Substitutions in a minibinder against a Pseudonocardiaceae 3D domain-containing protein

The target, possibly one domain of the full protein: MPNAVGTITFYAAEDNDPPGSREIAFPEVLHGRAGGTGTFADPLTFAAADGVFAPGTRIYVPDVKRYFILEDTCATCSGSHIDLWVGPATDSAVLDCEDALTHDDARPYEVAPPPTLPVTPGDLYRSGTCFKP

The starting binder, 72 residues long: QPQHGSPAAIRARAARIRSIFDSLSPDEQAAFVAAFREELEELAKIYSGLPLWILVQTLKRMERRVRELAAQ

In silico complex, binder last:
Amino acid sequence: MPNAVGTITFYAAEDNDPPGSREIAFPEVLHGRAGGTGTFADPLTFAAADGVFAPGTRIYVPDVKRYFILEDTCATCSGSHIDLWVGPATDSAVLDCEDALTHDDARPYEVAPPPTLPVTPGDLYRSGTCFKP
Amino acid sequence: QPQHGSPAAIRARAARIRSIFDSLSPDEQAAFVAAFREELEELAKIYSGLPLWILVQTLKRMERRVRELAAQ
Repeated sequence: MPNAVGTITFYAAEDNDPPGSREIAFPEVLHGRAGGTGTFADPLTFAAADGVFAPGTRIYVPDVKRYFILEDTCATCSGSHIDLWVGPATDSAVLDCEDALTHDDARPYEVAPPPTLPVTPGDLYRSGTCFKP
Repeated sequence: QPQHGSPAAIRARAARIRSIFDSLSPDEQAAFVAAFREELEELAKIYSGLPLWILVQTLKRMERRVRELAAQ
């Protein structure tokens, strides 16, 4: 059951400096760089404000039916704001996907979730196609 | 440690937007400005601290649009 509520935003390799970078703040946690498939065993990277989540914290986000793991920091985040990895794309259409997935209001998610929740695996954005909730 | 959304990343995006905007025709430049006039006017009313993620979302929309116009 969801136990947290916060702003949910999204990022791709396009958002990094330089664009295309997959570098993450905590490469020792799981993937070495931003990645994952969104399953419990292979969660996608997420970022948050420094010090809010312990590196390696797992979450489940119902909006996108995927698991995420804290491996990165987000300079624009505060409190319960989470920033979710959508994939390594750098084309401008990835920005449309990020915008389409973002709600104006805070959204529910689950910290330390059970492994039994429904999963739609894979990147949220791939080859011009954005996940549709 | 790398951080996306850092001031450096924001400035780099703004610079890319400006570079692409400068390459557009006057008609394309006018279309770009028209698309964001209302949003920028609303942001200009805020003195007490715009949440930084909202600024970043605006810049992402701007970059998407300027790249779209440049590809026409």

The site on the target includes strand residues T9 to Y11 and D83, helical stretches at E14 to D15 and S92 to D99, and loops carrying D72 to T76 and T102 to D104. The binder meets it with its N-terminal loop and its first and third helices. All structures and changes in binding here are predictions, not measurements. Each candidate is built on the running best and compared with it.

Q: The first candidate changes H to Y at position 4, in the binder's N-terminal loop, and Q to H at position 57, in helix 3. How does it fare?

A: It ranks far worse, and the model cannot place it reliably. In the starting design, binder H4 rests against target Y11, C74 and D83 and hydrogen-bonds to D83 and the backbone of T73 and A75. Binder Q57 only grazes target D99 and T102. This pair alone cannot show which substitution does the damage.

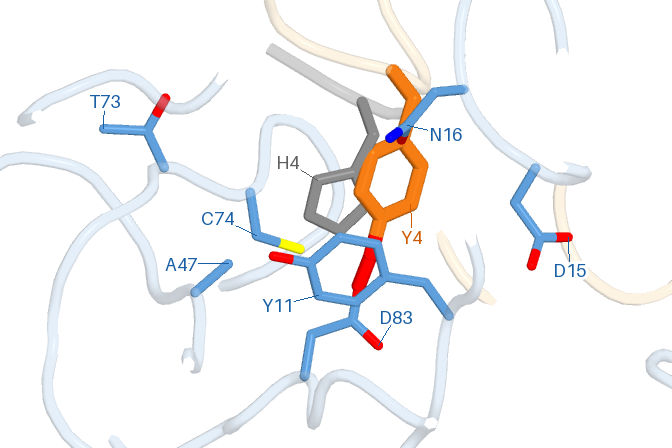
H to Y at position 4 near target Y11, C74 and D83, with the old side chain gray, the new one orange and target residues blue. These views use one predicted model apiece and draw its polar contacts as dashes; the discussion ignores those that don't recur across predictions.

Q: What does H to Y at position 4 do alone?

A: The modelled interface deteriorates sharply. Binder Y4 still lies against target Y11, C74 and D83 and reaches D15, but the hydrogen bonds are gone. Binder P2 also leaves target E23, and binder Q3 leaves target A75. Tyrosine is longer and lacks histidine's ring nitrogens, so it probably cannot anchor the loop in the same way.

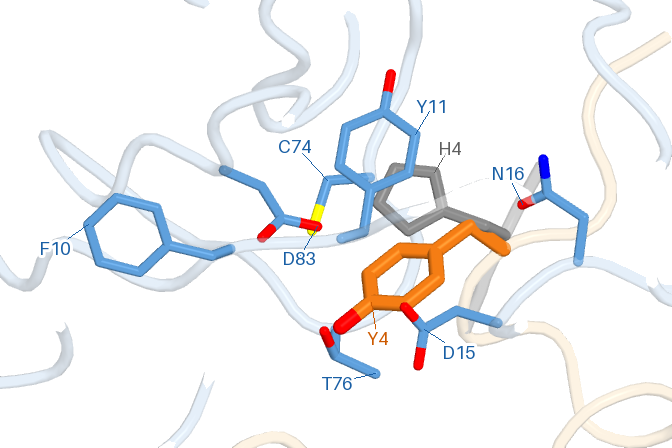
H to Y at position 4, with target Y11, D15, C74 and D83.

Q: What about R to H at position 13, in helix 1?

A: This is far less likely to bind, by the model, which finds no dependable placement. Binder R13 forms salt bridges with target E14 and D15. Histidine, shorter and mostly uncharged, is presumably a poor partner for these carboxylates.

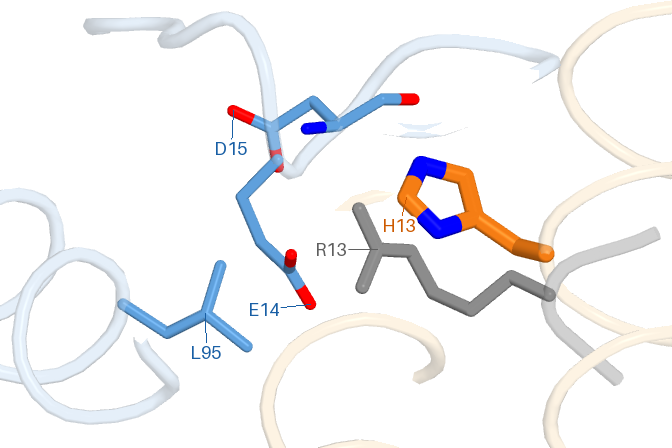
R to H at position 13, with target E14, D15 and L95.

Q: How does R to Q at position 16, in helix 1, do alongside R to N at position 64, in helix 3?

A: The pair is predicted to impair binding severely. Binder Q16 has no lasting contact, where arginine formed a salt bridge with target E14. Binder N64 still touches target L95, but leaves S92 and trades a salt bridge with D96 for a hydrogen bond. Losing positive charge beside acidic residues is a likely cause, though each substitution's share is unknown.

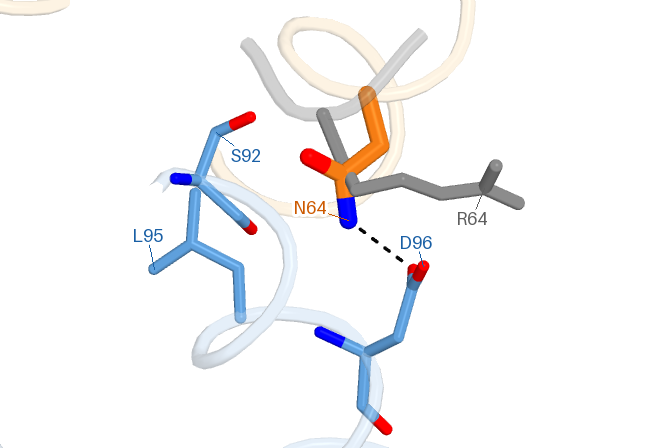
R to N at position 64, with target S92, L95 and D96.

Q: What follows from A to D at position 9, in helix 1?

A: It is predicted to be harmless, with no real gain, and is not kept. Binder A9 only brushes target D17, and D9 brings a like charge close to it. Binder H4 adds a backbone hydrogen bond with target T73. Perhaps repulsion costs little at the rim of the interface, where water can screen it.

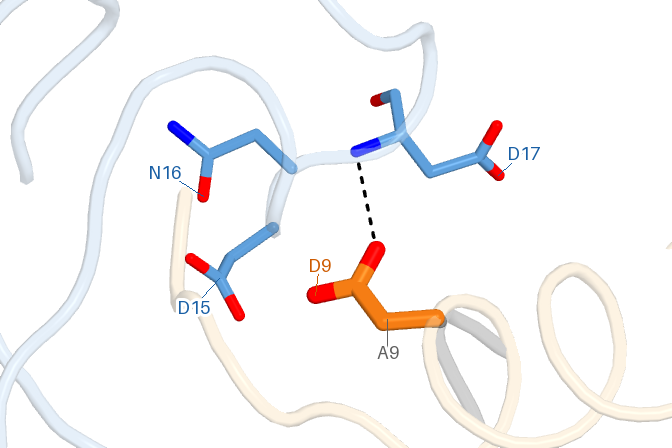
A to D at position 9, with target D15, N16 and D17.

Q: And A to R at position 30, in helix 2?

A: It ranks about the same, so the starting design remains the running best. Neither side chain keeps up any contact with the target, although binder R64 gains a hydrogen bond to target S92. Positive charge away from the interface seems to add little.

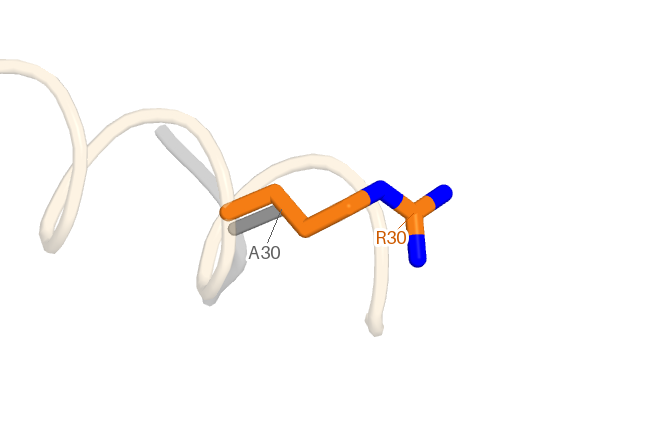
A to R at position 30, with no target residue near enough to draw.

Q: What happens with Q to R at position 1, the binder's N-terminus, and K to V at position 60, in helix 3?

A: The candidate ranks much worse and has no trustworthy modelled arrangement. Binder Q1 merely skims target I24 and A25. Binder K60 forms salt bridges with target D15 and E98, hydrogen-bonds to the F10 backbone and lies against L95. Valine cannot supply those polar interactions, making it the likelier cause, though this pair does not isolate it.

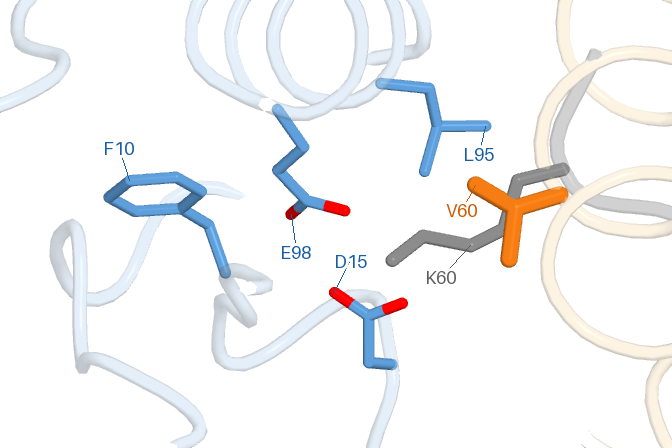
K to V at position 60, laid onto the earlier design's pose, with target F10, D15, L95 and E98.

Q: How does W to Y at position 53, in helix 3, compare?

A: The modelled interface deteriorates. Binder Y53 touches target T7, T9 and H81 just as tryptophan does, but further along the helix binder E63 loses target L95 and binder R64 loses target S92. The smaller ring may cover the patch less fully and let the helix shift.

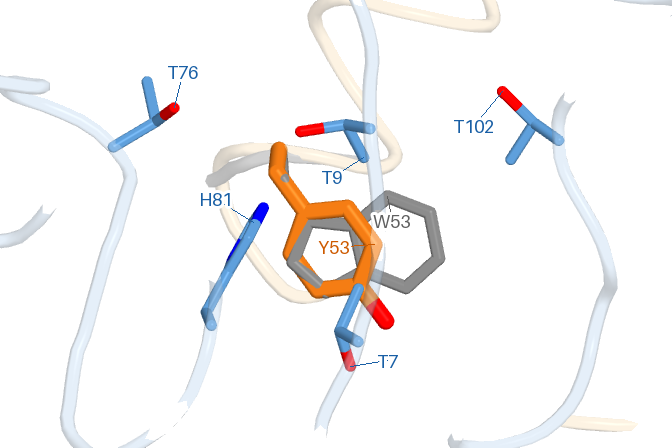
W to Y at position 53, with target T7, T9 and H81.

Q: What about A to E at position 12, in helix 1, with K to L at position 60?

A: Together they are predicted to be very harmful, and the binder's position becomes uncertain. Binder A12 sits at the fringe of target D17, so glutamate might be repelled there. Leucine removes the binder amine that paired with target D15 and E98. Either could contribute.

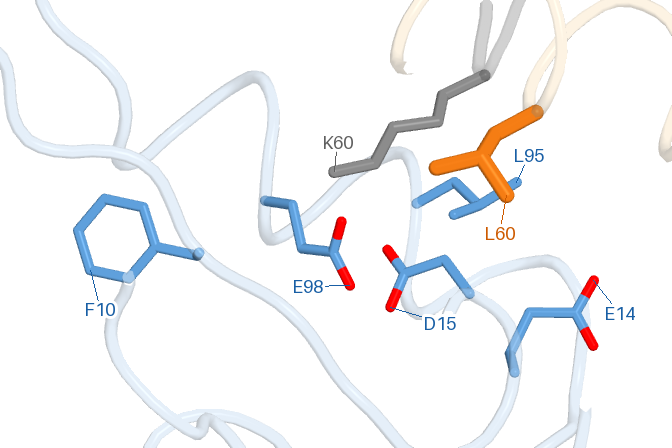
K to L at position 60, with target F10, D15, L95 and E98.

Q: What does Q to R at position 57 do?

A: It is predicted to improve binding, and this candidate becomes the running best. Where glutamine hardly reached the target, binder R57 forms salt bridges with target D99 and D104, hydrogen-bonds to the backbone of D99 and T102, and rests on T102. Arginine's length and charged, hydrogen-donating tip appear well suited to this acidic corner. Binder R64 also gains a hydrogen bond to target S92, while binder E63 slips off target L95.

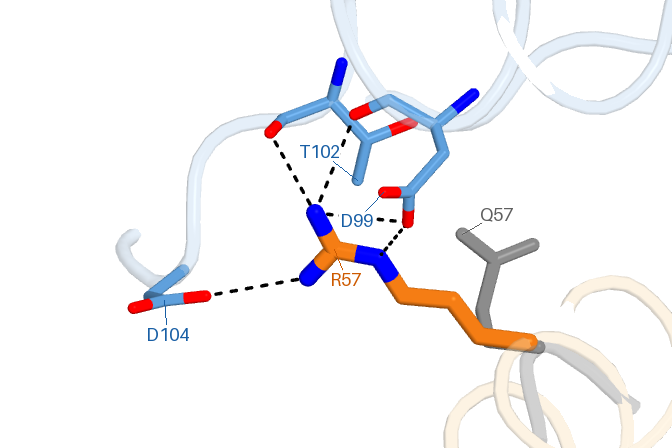
Q to R at position 57, with target D99, T102 and D104.

Q: With R57 in place, how does R to D at position 13 fare?

A: It ranks far worse, with no convincing placement on the target. The substitution removes the salt bridges to target E14 and D15 and would bring a negative charge toward them, probably turning attraction into repulsion.

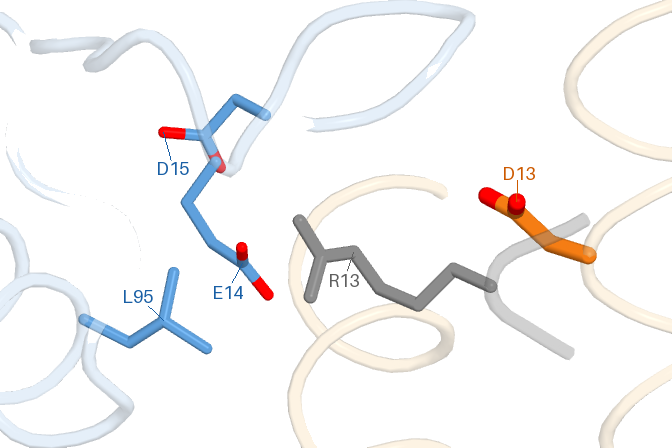
R to D at position 13, with target E14, D15 and L95.

Q: What is the effect of R to A at position 57?

A: The model makes binding much less likely. Binder A57 has no sustained contact with the target, so the interactions with target D99, T102 and D104 all disappear. This supports crediting the earlier gain to the arginine side chain.

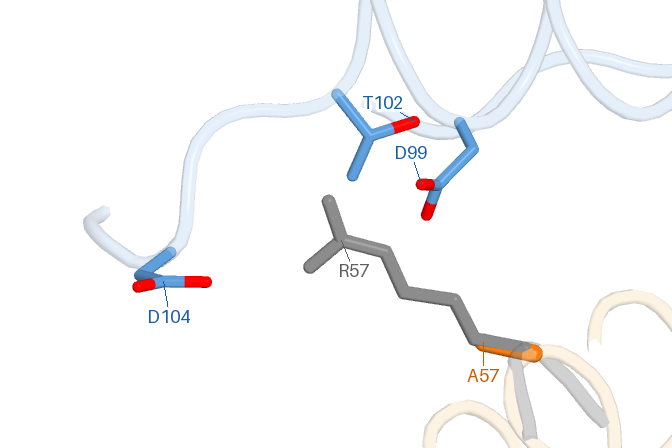
R to A at position 57, with target D99, T102 and D104.

Q: And R to I at position 13?

A: The modelled interface deteriorates greatly. Binder I13 makes no regular contact with the target. New packing of binder R16, K60 and E63 on target P19, D15 and L95, respectively, does not compensate. As with histidine and aspartate, the likely problem is the lack of a long, positive side chain for target E14 and D15.

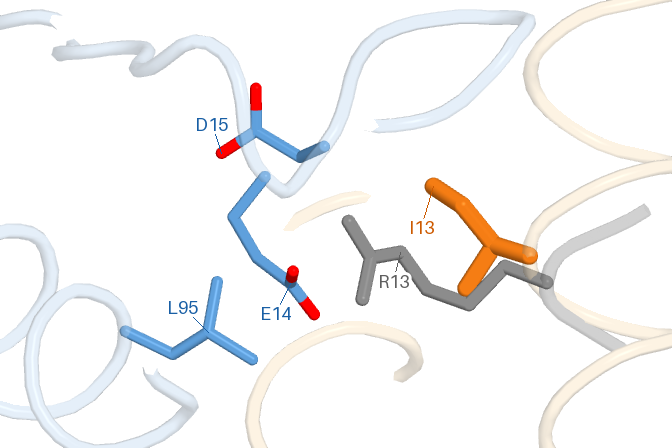
R to I at position 13, with target E14, D15 and L95.

Q: What comes of G to V at position 5, in the N-terminal loop?

A: It ranks worse. Binder G5 lies just within reach of target A75 and T76, and V5 settles against T76. Binder H4 also gains contact with target A47 and a hydrogen bond to the T73 backbone. These added contacts do not explain the decline; the loop may need glycine's backbone freedom.

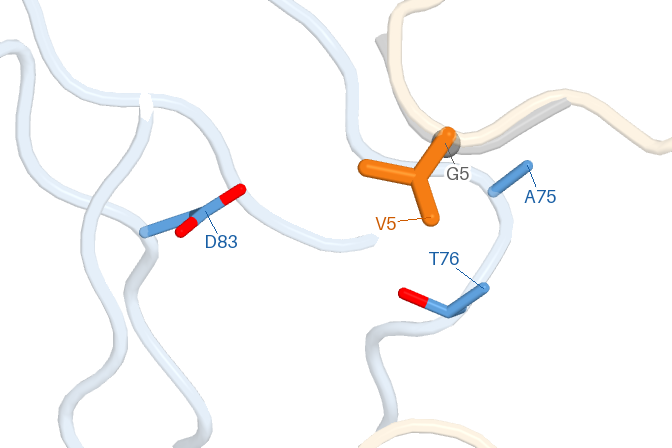
G to V at position 5, with target A75, T76 and D83.

Q: How do L to F at position 52 and R to L at position 57, both in helix 3, fare together?

A: They are predicted to be harmful. Binder F52 sits on target T76, as leucine did. Binder L57 touches target D99 but gives up arginine's salt bridges and hydrogen bonds. Binder R13 gains contact with target L95, and binder V56 with target T76. The lost polar interactions are the likelier cause, but the effect of F52 is not separated out.

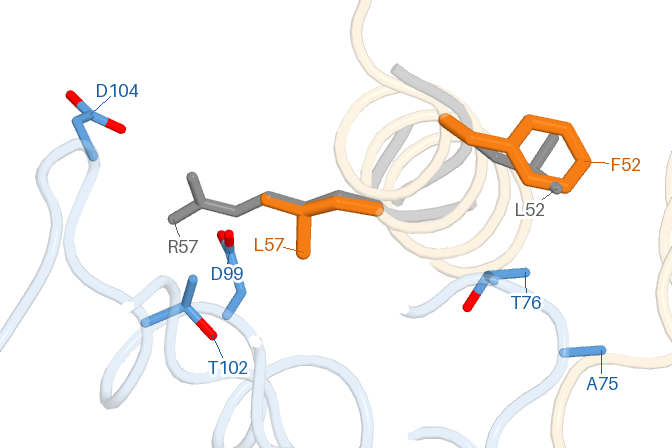
R to L at position 57 and L to F at position 52, with target T76, D99, T102 and D104.

Q: What does K to V at position 60 do alone?

A: It is predicted to impair binding heavily. Binder V60 touches target E14, D15 and L95, without lysine's bonds to F10, D15 and E98. The disruption spreads: binder R13 exchanges its salt bridges for hydrogen bonds to the backbone of target D15 and N16, and binder R57 loses its bond to the target D99 backbone. K60 thus seems to help hold its neighbours in position.

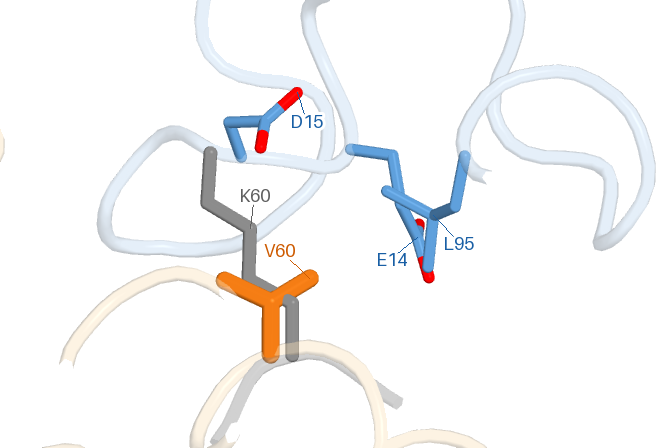
K to V at position 60, with the old binder laid onto the new pose beside target E14, D15 and L95.

Q: What about V to T at position 33, in helix 2, with L to Q at position 52?

A: The modelled interface improves, and both substitutions join R57 in the running best. Binder position 33 stays clear of the target, and binder Q52 rests on target T76 as leucine did. The contacts do not account for the gain. More polar side chains may suit these surroundings, but neither substitution can be credited alone.

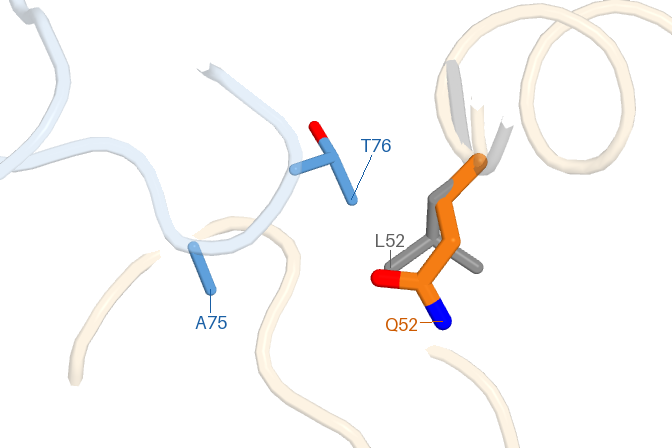
L to Q at position 52, with target A75 and T76.

Q: How does H to Q at position 4 do with K to R at position 60?

A: The candidate ranks far worse, and the model settles on no reliable complex. Glutamine can hydrogen-bond but lacks the ring that binder H4 sets against target Y11 and C74. Arginine keeps the charge of binder K60, but its broader tip may fit poorly among target F10, D15 and E98. Either substitution, or both, could be responsible.

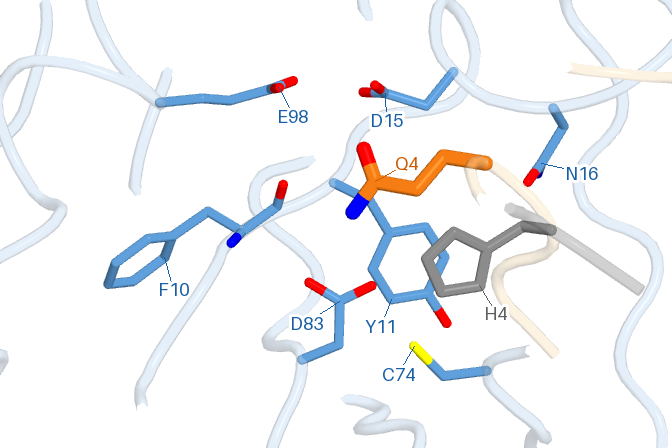
H to Q at position 4, laid onto the earlier design's pose, with target Y11, C74 and D83.

Q: What results from R to L at position 13 with E to Y at position 63, in helix 3?

A: This is less likely to bind, by the model. Binder Y63 replaces a like charge near target E14 with a hydrogen bond and packing, and still touches target L95. However, binder L13 loses the salt bridges to target E14 and D15. Smaller contacts shift too, with binder H4 gaining a hydrogen bond to target N16 and losing its packing on D83. The drop is milder than for other substitutions at position 13, so Y63 may compensate in part, but it is never tried alone.

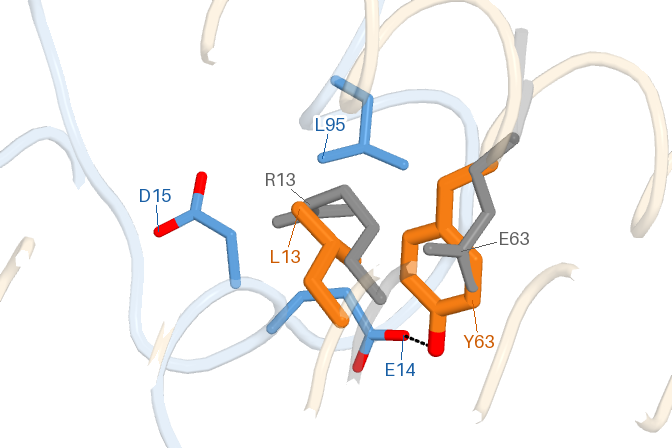
E to Y at position 63 and R to L at position 13, with target E14, D15 and L95.

The best design overall carries V to T at position 33, L to Q at position 52 and Q to R at position 57. It ranks far better than the start, and its predicted interface is confident.

Its sequence: QPQHGSPAAIRARAARIRSIFDSLSPDEQAAFTAAFREELEELAKIYSGLPQWILVRTLKRMERRVRELAAQ

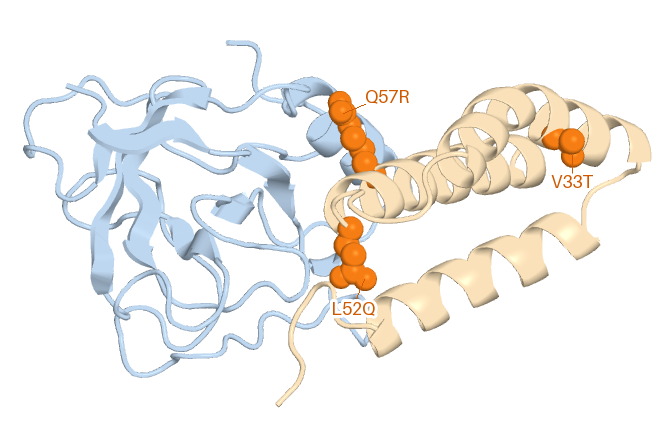
The whole final complex, with the target pale blue, the binder pale orange and the side chains that differ from the start as orange spheres.

The predictions favor long, positive side chains aimed at this target's acidic residues: binder R13 for target E14 and D15, binder K60 for target D15, E98 and the F10 backbone, and binder R57 for target D99, T102 and D104. Binder R61 and R64 continue the pattern at target D99 and D96, though neither is tested alone.

They also favor binder H4, which combines packing with hydrogen bonds around target Y11, C74 and D83, glycine beside it, and the broad ring of binder W53 over target T7, T9 and H81. Binder Q52 and T33 are favored as a pair.

By the model, the substitutions to avoid are those that put neutral or acidic side chains in place of the positive anchors, enlarge binder positions 4 or 5, or shrink the ring at 53. Extra packing does not make up for lost salt bridges in these candidates, and charge added at binder position 9 or 30 makes little predicted difference.